# Fitting a nanobody to a head-tail connector protein

How can one binder cover exposed hydrocarbon while also satisfying the charged groups beside it? This site on a head-tail connector protein from Planococcaceae poses that problem. Its helices display aliphatic and aromatic side chains, while nearby arginines, a lysine and an acidic loop need either water or polar partners. All structures and binding effects described here come from computation rather than laboratory measurement.

Target sequence: MKINDEAFNLNLVKRYLRIDGTYDDELIQLMIDGAKEYIQTYLNKKFVVFEDIPAEFTLAALNLLAEWYEHRTIGSEKAAHEYLYNFTALLDTHRTWAL

Starting nanobody: QVQLVESGGGLVQAGASLRLSCAASGSLDSDDIISVGWYRQAPGKQRELVAAIYIFFSEINYADSVKGRFTISRDRAKNMVYLQMNSLKPEDTAVYYCNFKYLPDRGLGESWGQGTQVTVSS

Structure prediction before any mutation:
Amino acid sequence: MKINDEAFNLNLVKRYLRIDGTYDDELIQLMIDGAKEYIQTYLNKKFVVFEDIPAEFTLAALNLLAEWYEHRTIGSEKAAHEYLYNFTALLDTHRTWAL
Amino acid sequence: QVQLVESGGGLVQAGASLRLSCAASGSLDSDDIISVGWYRQAPGKQRELVAAIYIFFSEINYADSVKGRFTISRDRAKNMVYLQMNSLKPEDTAVYYCNFKYLPDRGLGESWGQGTQVTVSS
């Protein structure tokens, strides 16, 4: 069963990333909508296999969104990928590695 | 620090219903809550998940043993979480704890209630 939390999730992300105003709201919502699927692909697992979904998956999603948001500008010198490093560090112990 | 208070437990006969409530108090912005849940612990057993809402991912999970009988819900405005327990069985006897997980400025926060006893007699 899905819960309609779109406005709540948008507010959480904007607060966590310290984003002011509403200019990027549509972009941020698209990123939120894609984050679950991206994490499941990275893990090579669906969330349904977890009896209790680890809270660090939400932190991983926020780091993924920070990475995507920080690198949305063409030619950005934010090449340092600290958010992507955090994302992988939060998830790697849960990942099923394909050979 | 967030304090959680459970209520609604008690002694009931098999087949009965109970509704548990969990109220959060303290300085907690409801927009910082990423999951809410109910866990239970029977004597001599480890605490186990009963039901949880994973708010960011829009997911609701139930333990297999309670699917179809229990329903978790919440009132976001009041920072309240509920567990409707129908068709109670003696194996549902446990202390029930509510749990909130949230994002403070310095990472994940978590709070547990003190628990409410549910006893189901046959």
């Amino acid at each position: 069963m899905k819960i309609n939390d779109e406005a709540f999730n948008l507010n959480l992300v904007k607060r966590y990333l310290r984003i002011d105003g509403t200019y990027d709201d549509e972009l941020i919502q698209l990123m939120i909508d894609g984050a679950k699927e991206y994490i499941q692909t990275y893990l090579n697992k669906k969330f349904v296999v977890f009896e209790d979904i680890p809270a660090e998956f939400t932190l991983a999603a926020l780091n993924l969104l920070a990475e995507w948001y920080e690198h949305r500008t063409i030619g950005s010198e934010k090449a340092a990928h600290e958010y992507l490093y955090n994302f992988t560090a939060l998830l790697d112990t849960h990942r099923t590695w394909a050979l | 620090q967030v304090q959680l208070v459970e209520s609604g437990g008690g002694l009931v006969q098999a087949g009965a219903s109970l509704r548990l409530s969990c109220a959060a108090s303290g300085s907690l912005d409801s927009d910082d809550i990423i999951s809410v849940g109910w866990y239970r612990q029977a004597p001599g057993k480890q605490r186990e998940l009963v039901a949880a809402i994973y708010i960011f991912f829009s997911e609701i999970n139930y333990a297999d043993s309670v699917k179809g009988r229990f329903t978790i819900s919440r009132d976001r405005a009041k920072n309240m979480v509920y567990l409707q327990m129908n068709s109670l069985k003696p194996e549902d006897t446990a202390v029930y704890y509510c749990n909130f997980k949230y994002l403070p400025d310095r990472g994940l926060g978590e709070s547990w209630g003190q628990g409410t006893q549910v006893t189901v007699s046959s």

Numbering runs sequentially along each chain, without an antibody scheme. Every mutation is in the binder, whose variable loops are CDR1, CDR2 and CDR3. Each mutant is compared with the parent, the best design so far, and its mutations carry forward only if it becomes the new parent.

## Polar positions in CDR1 and CDR2

Problem: What does D32N/E59R/I60T do in CDR1 and CDR2?

Solution: Predicted binding is far weaker, and the mutant cannot be placed reliably on the target. In the parent, Asp32 forms a salt bridge with target Arg15 and Glu59 forms one with target Lys36, while Ile60 grazes target Ile3. Removing both charge pairs may be the cost, but no mutation is tested alone.

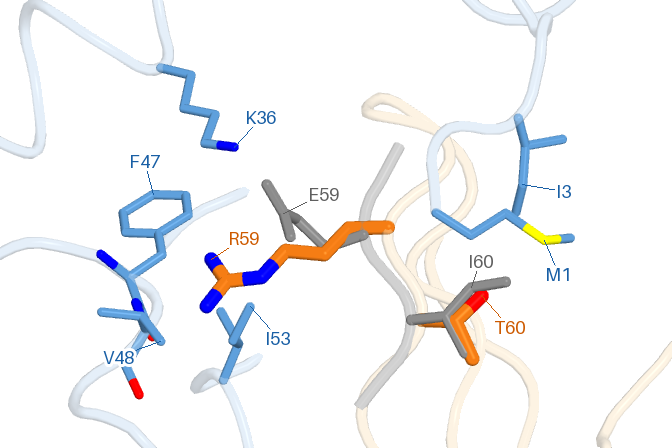
E59R/I60T on the parent's pose near target Ile3, Lys36 and Ile53, with old side chains gray, new ones orange and target residues blue. Dashes in these pictures mark polar contacts in a single prediction; a bond that most other predictions lack is treated as absent in the text.

Problem: How does D32N/S58D/G109A, spanning all three loops, fare?

Solution: It is predicted to strengthen binding and becomes the parent. Neutral Asn32 hydrogen-bonds to target Arg15 in place of the salt bridge. Asp58 rests against target Ile3, which serine only brushes, and position 109 still has no lasting contact. Elsewhere, binder Ile55 gains a backbone hydrogen bond to target Asn4, binder Arg106 approaches the like-charged target Arg18, and binder Leu103 leaves target Leu62. The added contact near the target's amino terminus may explain the gain.

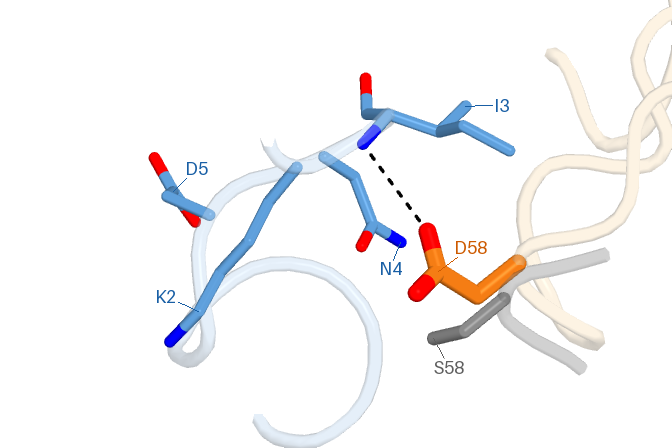
S58D beside target Lys2, Ile3, Asn4 and Asp5.

## CDR1 and CDR3 against the helices

Problem: What follows from D31E/D105E/L108R?

Solution: The set is predicted to be very damaging, leaving no dependable binding pose. The parent's Asp31 makes a backbone hydrogen bond with target Arg15, its Leu108 covers target Ala55, and its Asp105 has no steady partner. Arginine may be a poor match for a small nonpolar patch, though the two lengthened acids could also contribute.

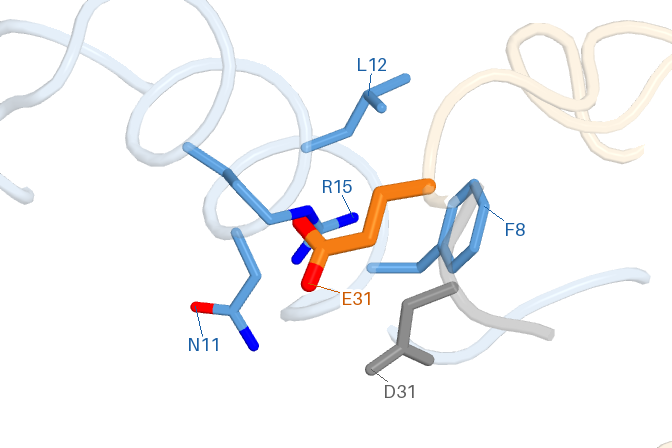
D31E overlaid on the parent's pose near target Phe8, Leu12 and Arg15.

Problem: What happens with D31E/I34L/L103F, which preserves each side chain's broad character?

Solution: Predicted binding is much weaker, with no clear docking arrangement. Besides the Asp31 hydrogen bond, the parent has Ile34 against target Thr58 and Leu103 against target Leu12. Altered branching or a bulky ring could spoil these fits. D31E is shared with the previous mutant, so it is also a suspect.

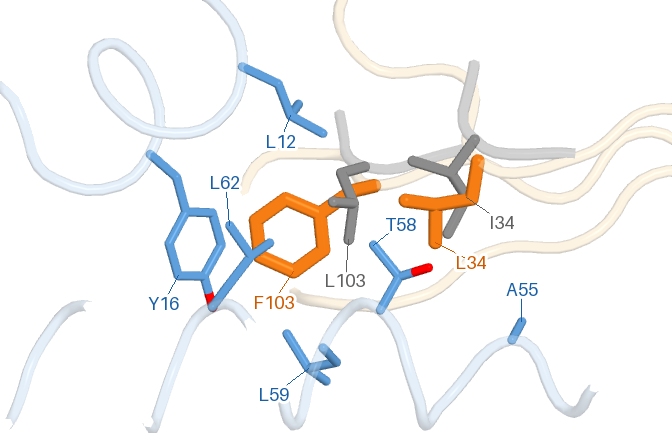
I34L/L103F on the parent's pose near target Leu12, Tyr16 and Thr58.

## CDR2 and the target's acidic loop

Problem: How does Y54L/I60V/D105P, in CDR2 and CDR3, compare with the parent?

Solution: It is predicted to weaken binding sharply, and its placement is uncertain. Binder Tyr54 lies against target Asp52 and Ile53, hydrogen-bonding to the former and to the backbone of the latter. Leucine has neither its ring nor its hydroxyl, a likely penalty. Valine also shortens the side chain touching target Ile3, and proline may constrain CDR3.

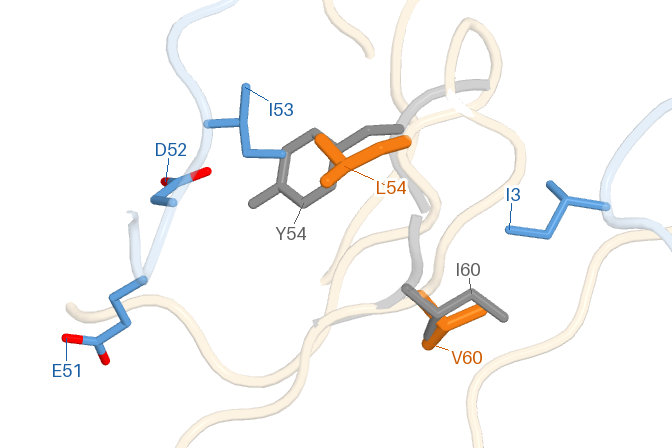
Y54L/I60V superimposed on the parent near target Ile3, Asp52 and Ile53.

Problem: What is the effect of E59R/I60T/P104E in the same two loops?

Solution: Predicted binding is stronger, making this the new parent. Glu59's packing against target Ile53 gives way to glancing contacts from Arg59 to target Phe47, Val48 and Ile53. Thr60 loses target Ile3, and position 104 has no steady contact before or after.

These local changes do not explain the gain, which may arise in CDR1. There, binder Asp29 and Asp31 form salt bridges with target Arg15, replacing the hydrogen bonds from Asp31 and Asn32. The bond from binder Ile55 to target Asn4 also disappears. This design contains all of D32N/E59R/I60T, so the effect of that set evidently depends on the surrounding sequence.

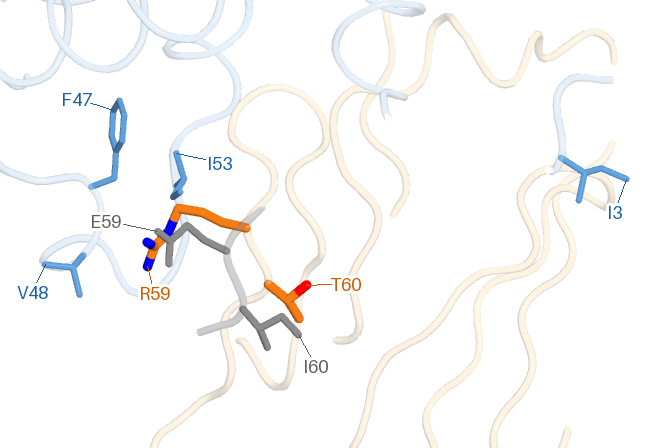
E59R/I60T beside target Ile3, Phe47, Val48 and Ile53.

Problem: What does I34F/Y54D/F57Q do by adding a ring to CDR1 and removing two from CDR2?

Solution: A large loss of binding is predicted, and no convincing complex emerges. The parent's Phe57 nestles among target Phe47, Ile53, Phe57 and Thr58, a largely nonpolar setting that probably suits glutamine poorly. Binder Asp54 would put a negative charge near target Asp52 in place of tyrosine's hydrogen bond, while binder Phe34 might crowd target Thr58.

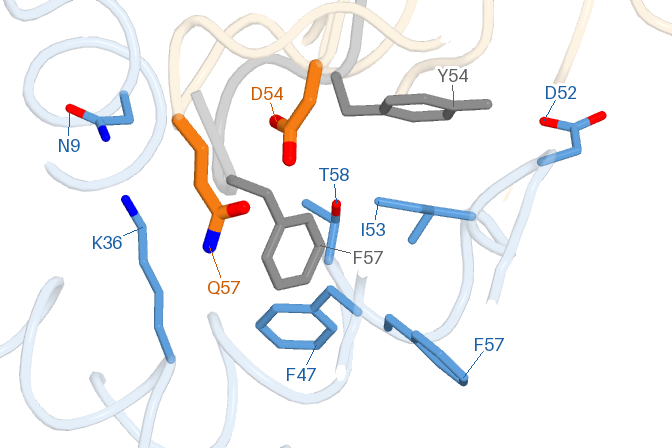
Y54D/F57Q on the parent's pose near target Phe47, Asp52, Ile53 and Phe57.

Problem: How does I34Q/Y54R/R106I, with one mutation per loop, turn out?

Solution: It is predicted to be highly damaging, with no trustworthy pose. Arginine at 54 could in principle pair with target Asp52, but may not reproduce tyrosine's fit. The mutant also makes the side chain facing target Thr58 polar and removes binder Arg106, which leans on target Tyr16 and hydrogen-bonds to its backbone. Any of these could matter.

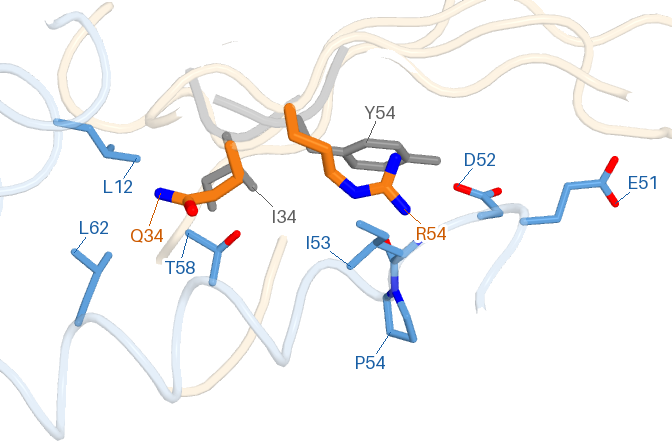
I34Q/Y54R overlaid on the parent near target Asp52, Ile53 and Thr58.

## The helical face and its edges

Problem: What comes of S30P/I33F/F56L in CDR1 and CDR2?

Solution: Predicted binding falls steeply, and the binder's position is unresolved. The parent's Phe56 contacts target Val13, Ile32, Thr58, Ala61 and Leu65, with a backbone hydrogen bond to target Asn9. Leucine may underfill this hydrophobic pocket. Binder Ser30 has no steady contact and Ile33 only skims target Leu12, but their replacements could reshape CDR1.

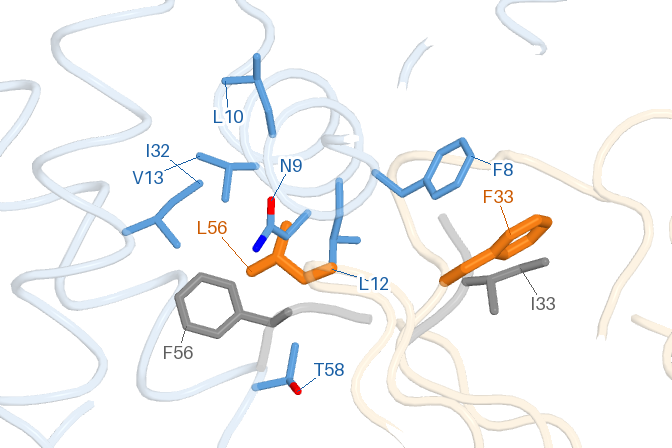
I33F/F56L on the parent's pose near target Leu12, Val13 and Ile32.

Problem: What does D31F/I33L/Y54N change?

Solution: Predicted binding is far weaker. Binder Phe31 merely grazes target Arg15, giving up aspartate's salt bridge. Binder Asn54 still touches target Ile53 but lacks tyrosine's hydrogen bonds, and both it and framework Tyr39 lose target Asp52. Position 33 trades a faint contact with target Leu12 for one with Phe8. New contacts, including binder Ile34 with target Ala55, apparently cannot offset the lost polar pairings.

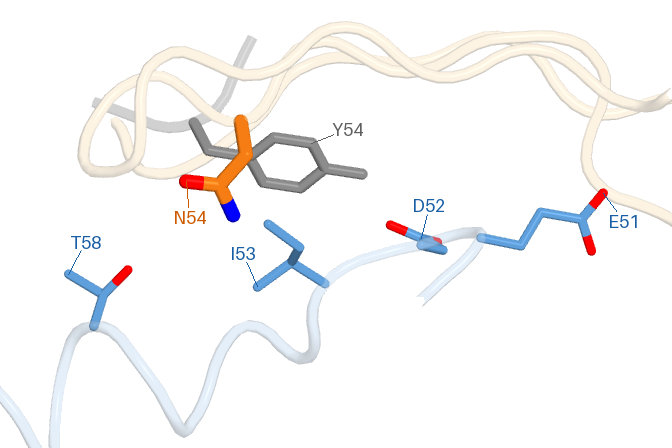
Y54N beside target Glu51, Asp52, Ile53 and Thr58.

Problem: How does CDR2 respond to I55L/F56I/R59K?

Solution: The mutations are predicted to weaken binding greatly, leaving no reliable model of the complex. The parent's Ile55 sits against target Phe8 and Leu12, its Phe56 occupies the pocket, and its Arg59 makes only light contact. Because charge and nonpolar character are preserved, side-chain shape is a plausible cause.

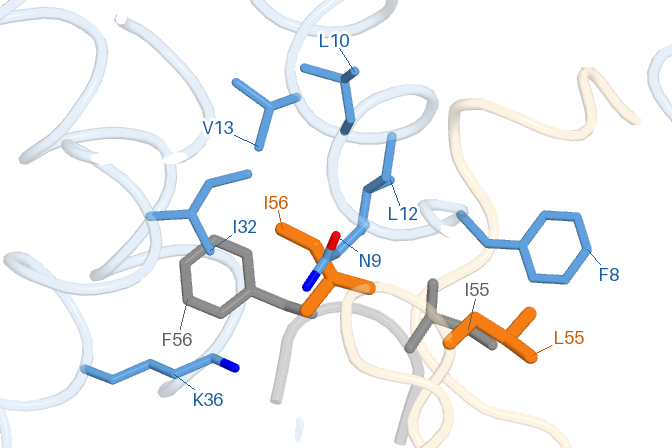
I55L/F56I superimposed on the parent near target Phe8, Leu12 and Val13.

Problem: What is expected of I33W/F56H/R106K?

Solution: It is predicted to be severely damaging, with no settled pose. Histidine keeps a ring at 56 but brings polar nitrogens to a hydrophobic pocket. Lysine keeps the charge at 106 but may miss arginine's hydrogen bond to the backbone of target Tyr16. Tryptophan adds considerable bulk near target Leu12. Their separate effects are unknown.

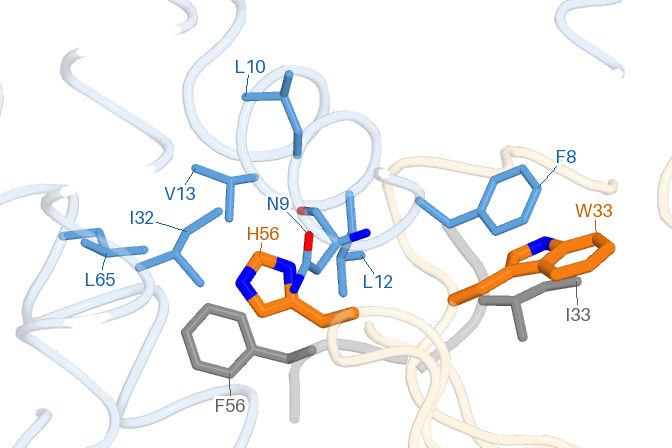
I33W/F56H on the parent's pose near target Leu12, Val13, Ile32 and Leu65.

Problem: Where does S30L/D58N/R106I leave the design?

Solution: Predicted binding is much weaker, and the mutant finds no clear orientation. The parent's Ser30 has no regular partner, and its Asp58 only brushes target Asn9 and Lys36. Removing binder Arg106 should relieve any repulsion from target Arg18, but also removes the side chain bonded to target Tyr16. Both mutants containing R106I fare poorly, which suggests, without proving, that this contact matters.

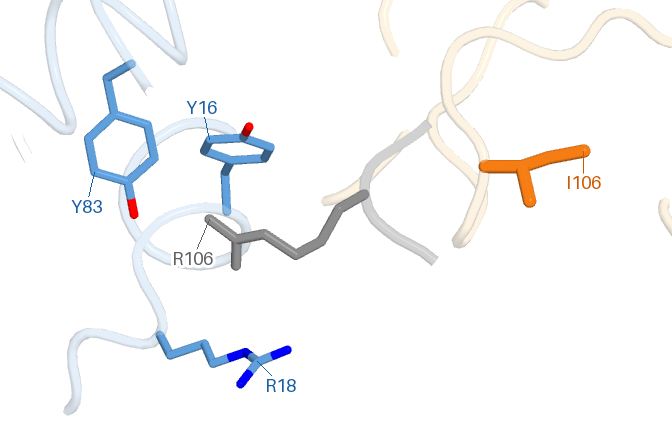
R106I overlaid on the parent near target Tyr16, Arg18 and Tyr83.

## The aromatic stretch of CDR2

Problem: What results from F56I/R59E/T60I, which restores the starting residues at 59 and 60?

Solution: Predicted binding is weaker. Binder Ile56 keeps the backbone bond to target Asn9 and the contacts with target Val13, Thr58 and Ala61. It adds target Leu62 but no longer reaches Ile32 or Leu65. Binder Glu59 regains its salt bridge with target Lys36, and Ile60 grazes target Ile3. Meanwhile, binder Leu103 loses target Leu12 and Tyr16. Shallower pocket filling and looser CDR3 packing may outweigh the restored charge pair.

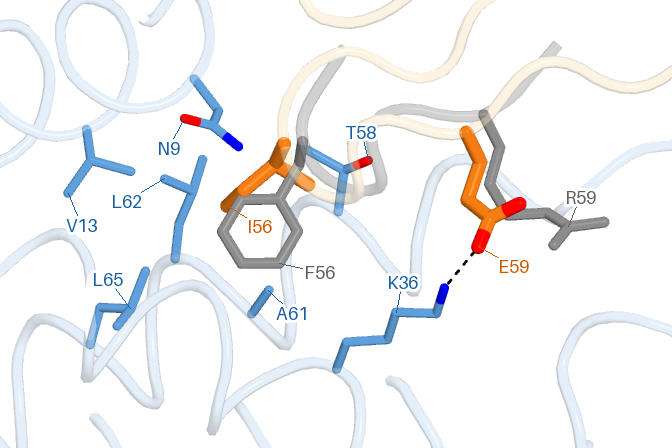
F56I/R59E beside target Asn9, Val13, Lys36 and Leu62.

Problem: How does I55M/F57N/R106F, in CDR2 and CDR3, perform?

Solution: It is predicted to weaken binding drastically, and no credible pose remains. Small, polar asparagine probably cannot replace the ring lying against target Phe47 and Ile53. Methionine changes the shape presented to target Phe8 and Leu12, and a phenylalanine side chain at 106 cannot hydrogen-bond to target Tyr16.

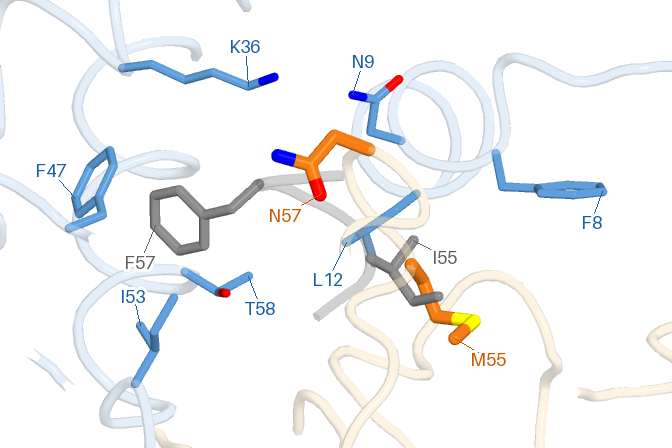
I55M/F57N on the parent's pose near target Phe8, Leu12, Phe47 and Ile53.

Problem: What happens with F56T/F57L/L103I?

Solution: Far weaker binding is predicted, with the docking left uncertain. Both CDR2 phenylalanines shrink, which may leave gaps near target Val13 and Phe47. Isoleucine also shifts the branch point at 103, where the parent's leucine meets target Leu12, Tyr16 and Leu62.

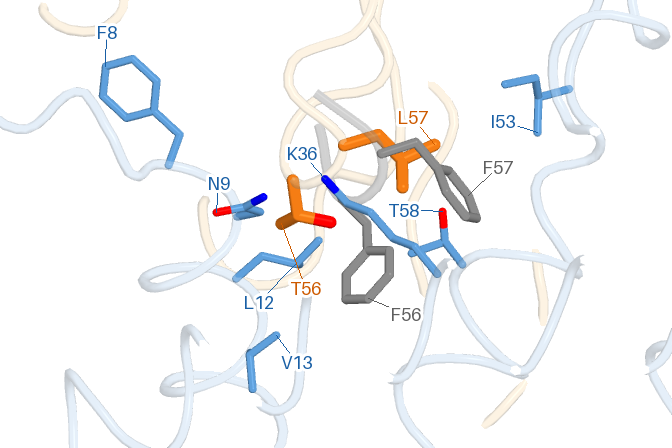
F56T/F57L superimposed on the parent near target Val13, Ile53 and Thr58.

Problem: What does Y54N/F56Y/R59I do within CDR2?

Solution: The combination is predicted to be very damaging. Binder Tyr56 keeps most of phenylalanine's contacts, though not target Leu65, and binder Ile59 settles against target Phe47 and Ile53. Binder Asn54, however, only skims target Ile53 and Thr58, without tyrosine's hydrogen bonds. Binder Ile55 also loses target Leu12, as in the other Y54N mutant. A looser hold on the acidic loop is a plausible shared cause.

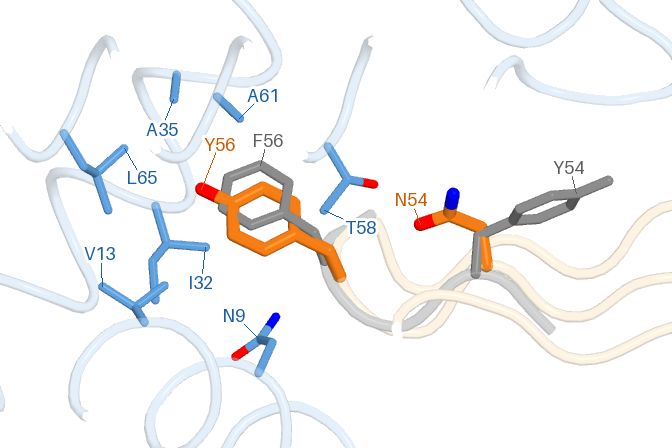
Y54N/F56Y with target Asn9, Val13, Ile32, Thr58 and Leu65.

## The whole interface

The best design carries D32N/S58D/G109A together with E59R/I60T/P104E. Its predicted binding is far stronger than the starting nanobody's, and its interface is modelled with confidence.

Its sequence: QVQLVESGGGLVQAGASLRLSCAASGSLDSDNIISVGWYRQAPGKQRELVAAIYIFFDRTNYADSVKGRFTISRDRAKNMVYLQMNSLKPEDTAVYYCNFKYLEDRGLAESWGQGTQVTVSS

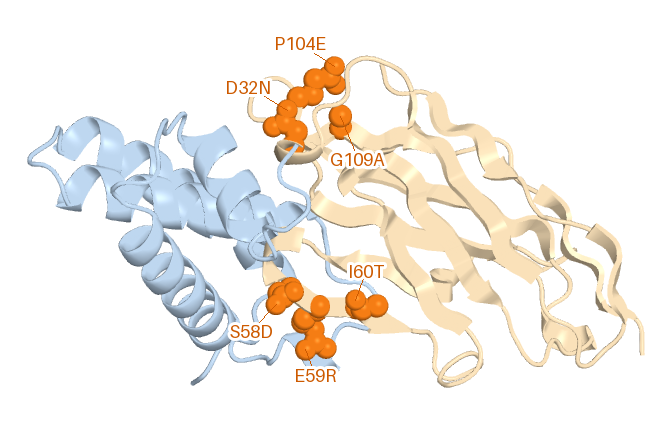
The whole final complex, with the target pale blue, the binder pale orange and side chains that differ from the start as orange spheres.

The predictions favor an aromatic CDR2 core. Binder Tyr54 supplies a ring and hydrogen bonds at target Asp52 and Ile53, binder Phe56 reaches target Ile32 and Leu65, and binder Phe57 covers the patch around target Phe47. Binder Tyr39, Leu49 and Asn61 add support along the acidic loop, while aliphatic side chains at binder positions 34, 55, 103 and 108 cover the helices.

At the rim, the predictions favor acids at binder positions 29 and 31 for target Arg15, and arginine at 106 for the backbone of target Tyr16. Binder positions 32, 58 to 60, 104 and 109 offer room for change in suitable combinations. Because the mutations come in groups, advice on any single position is an inference. The pattern nevertheless argues against shrinking the core rings, making them more polar, or assuming that a chemically similar side chain will fit the same space.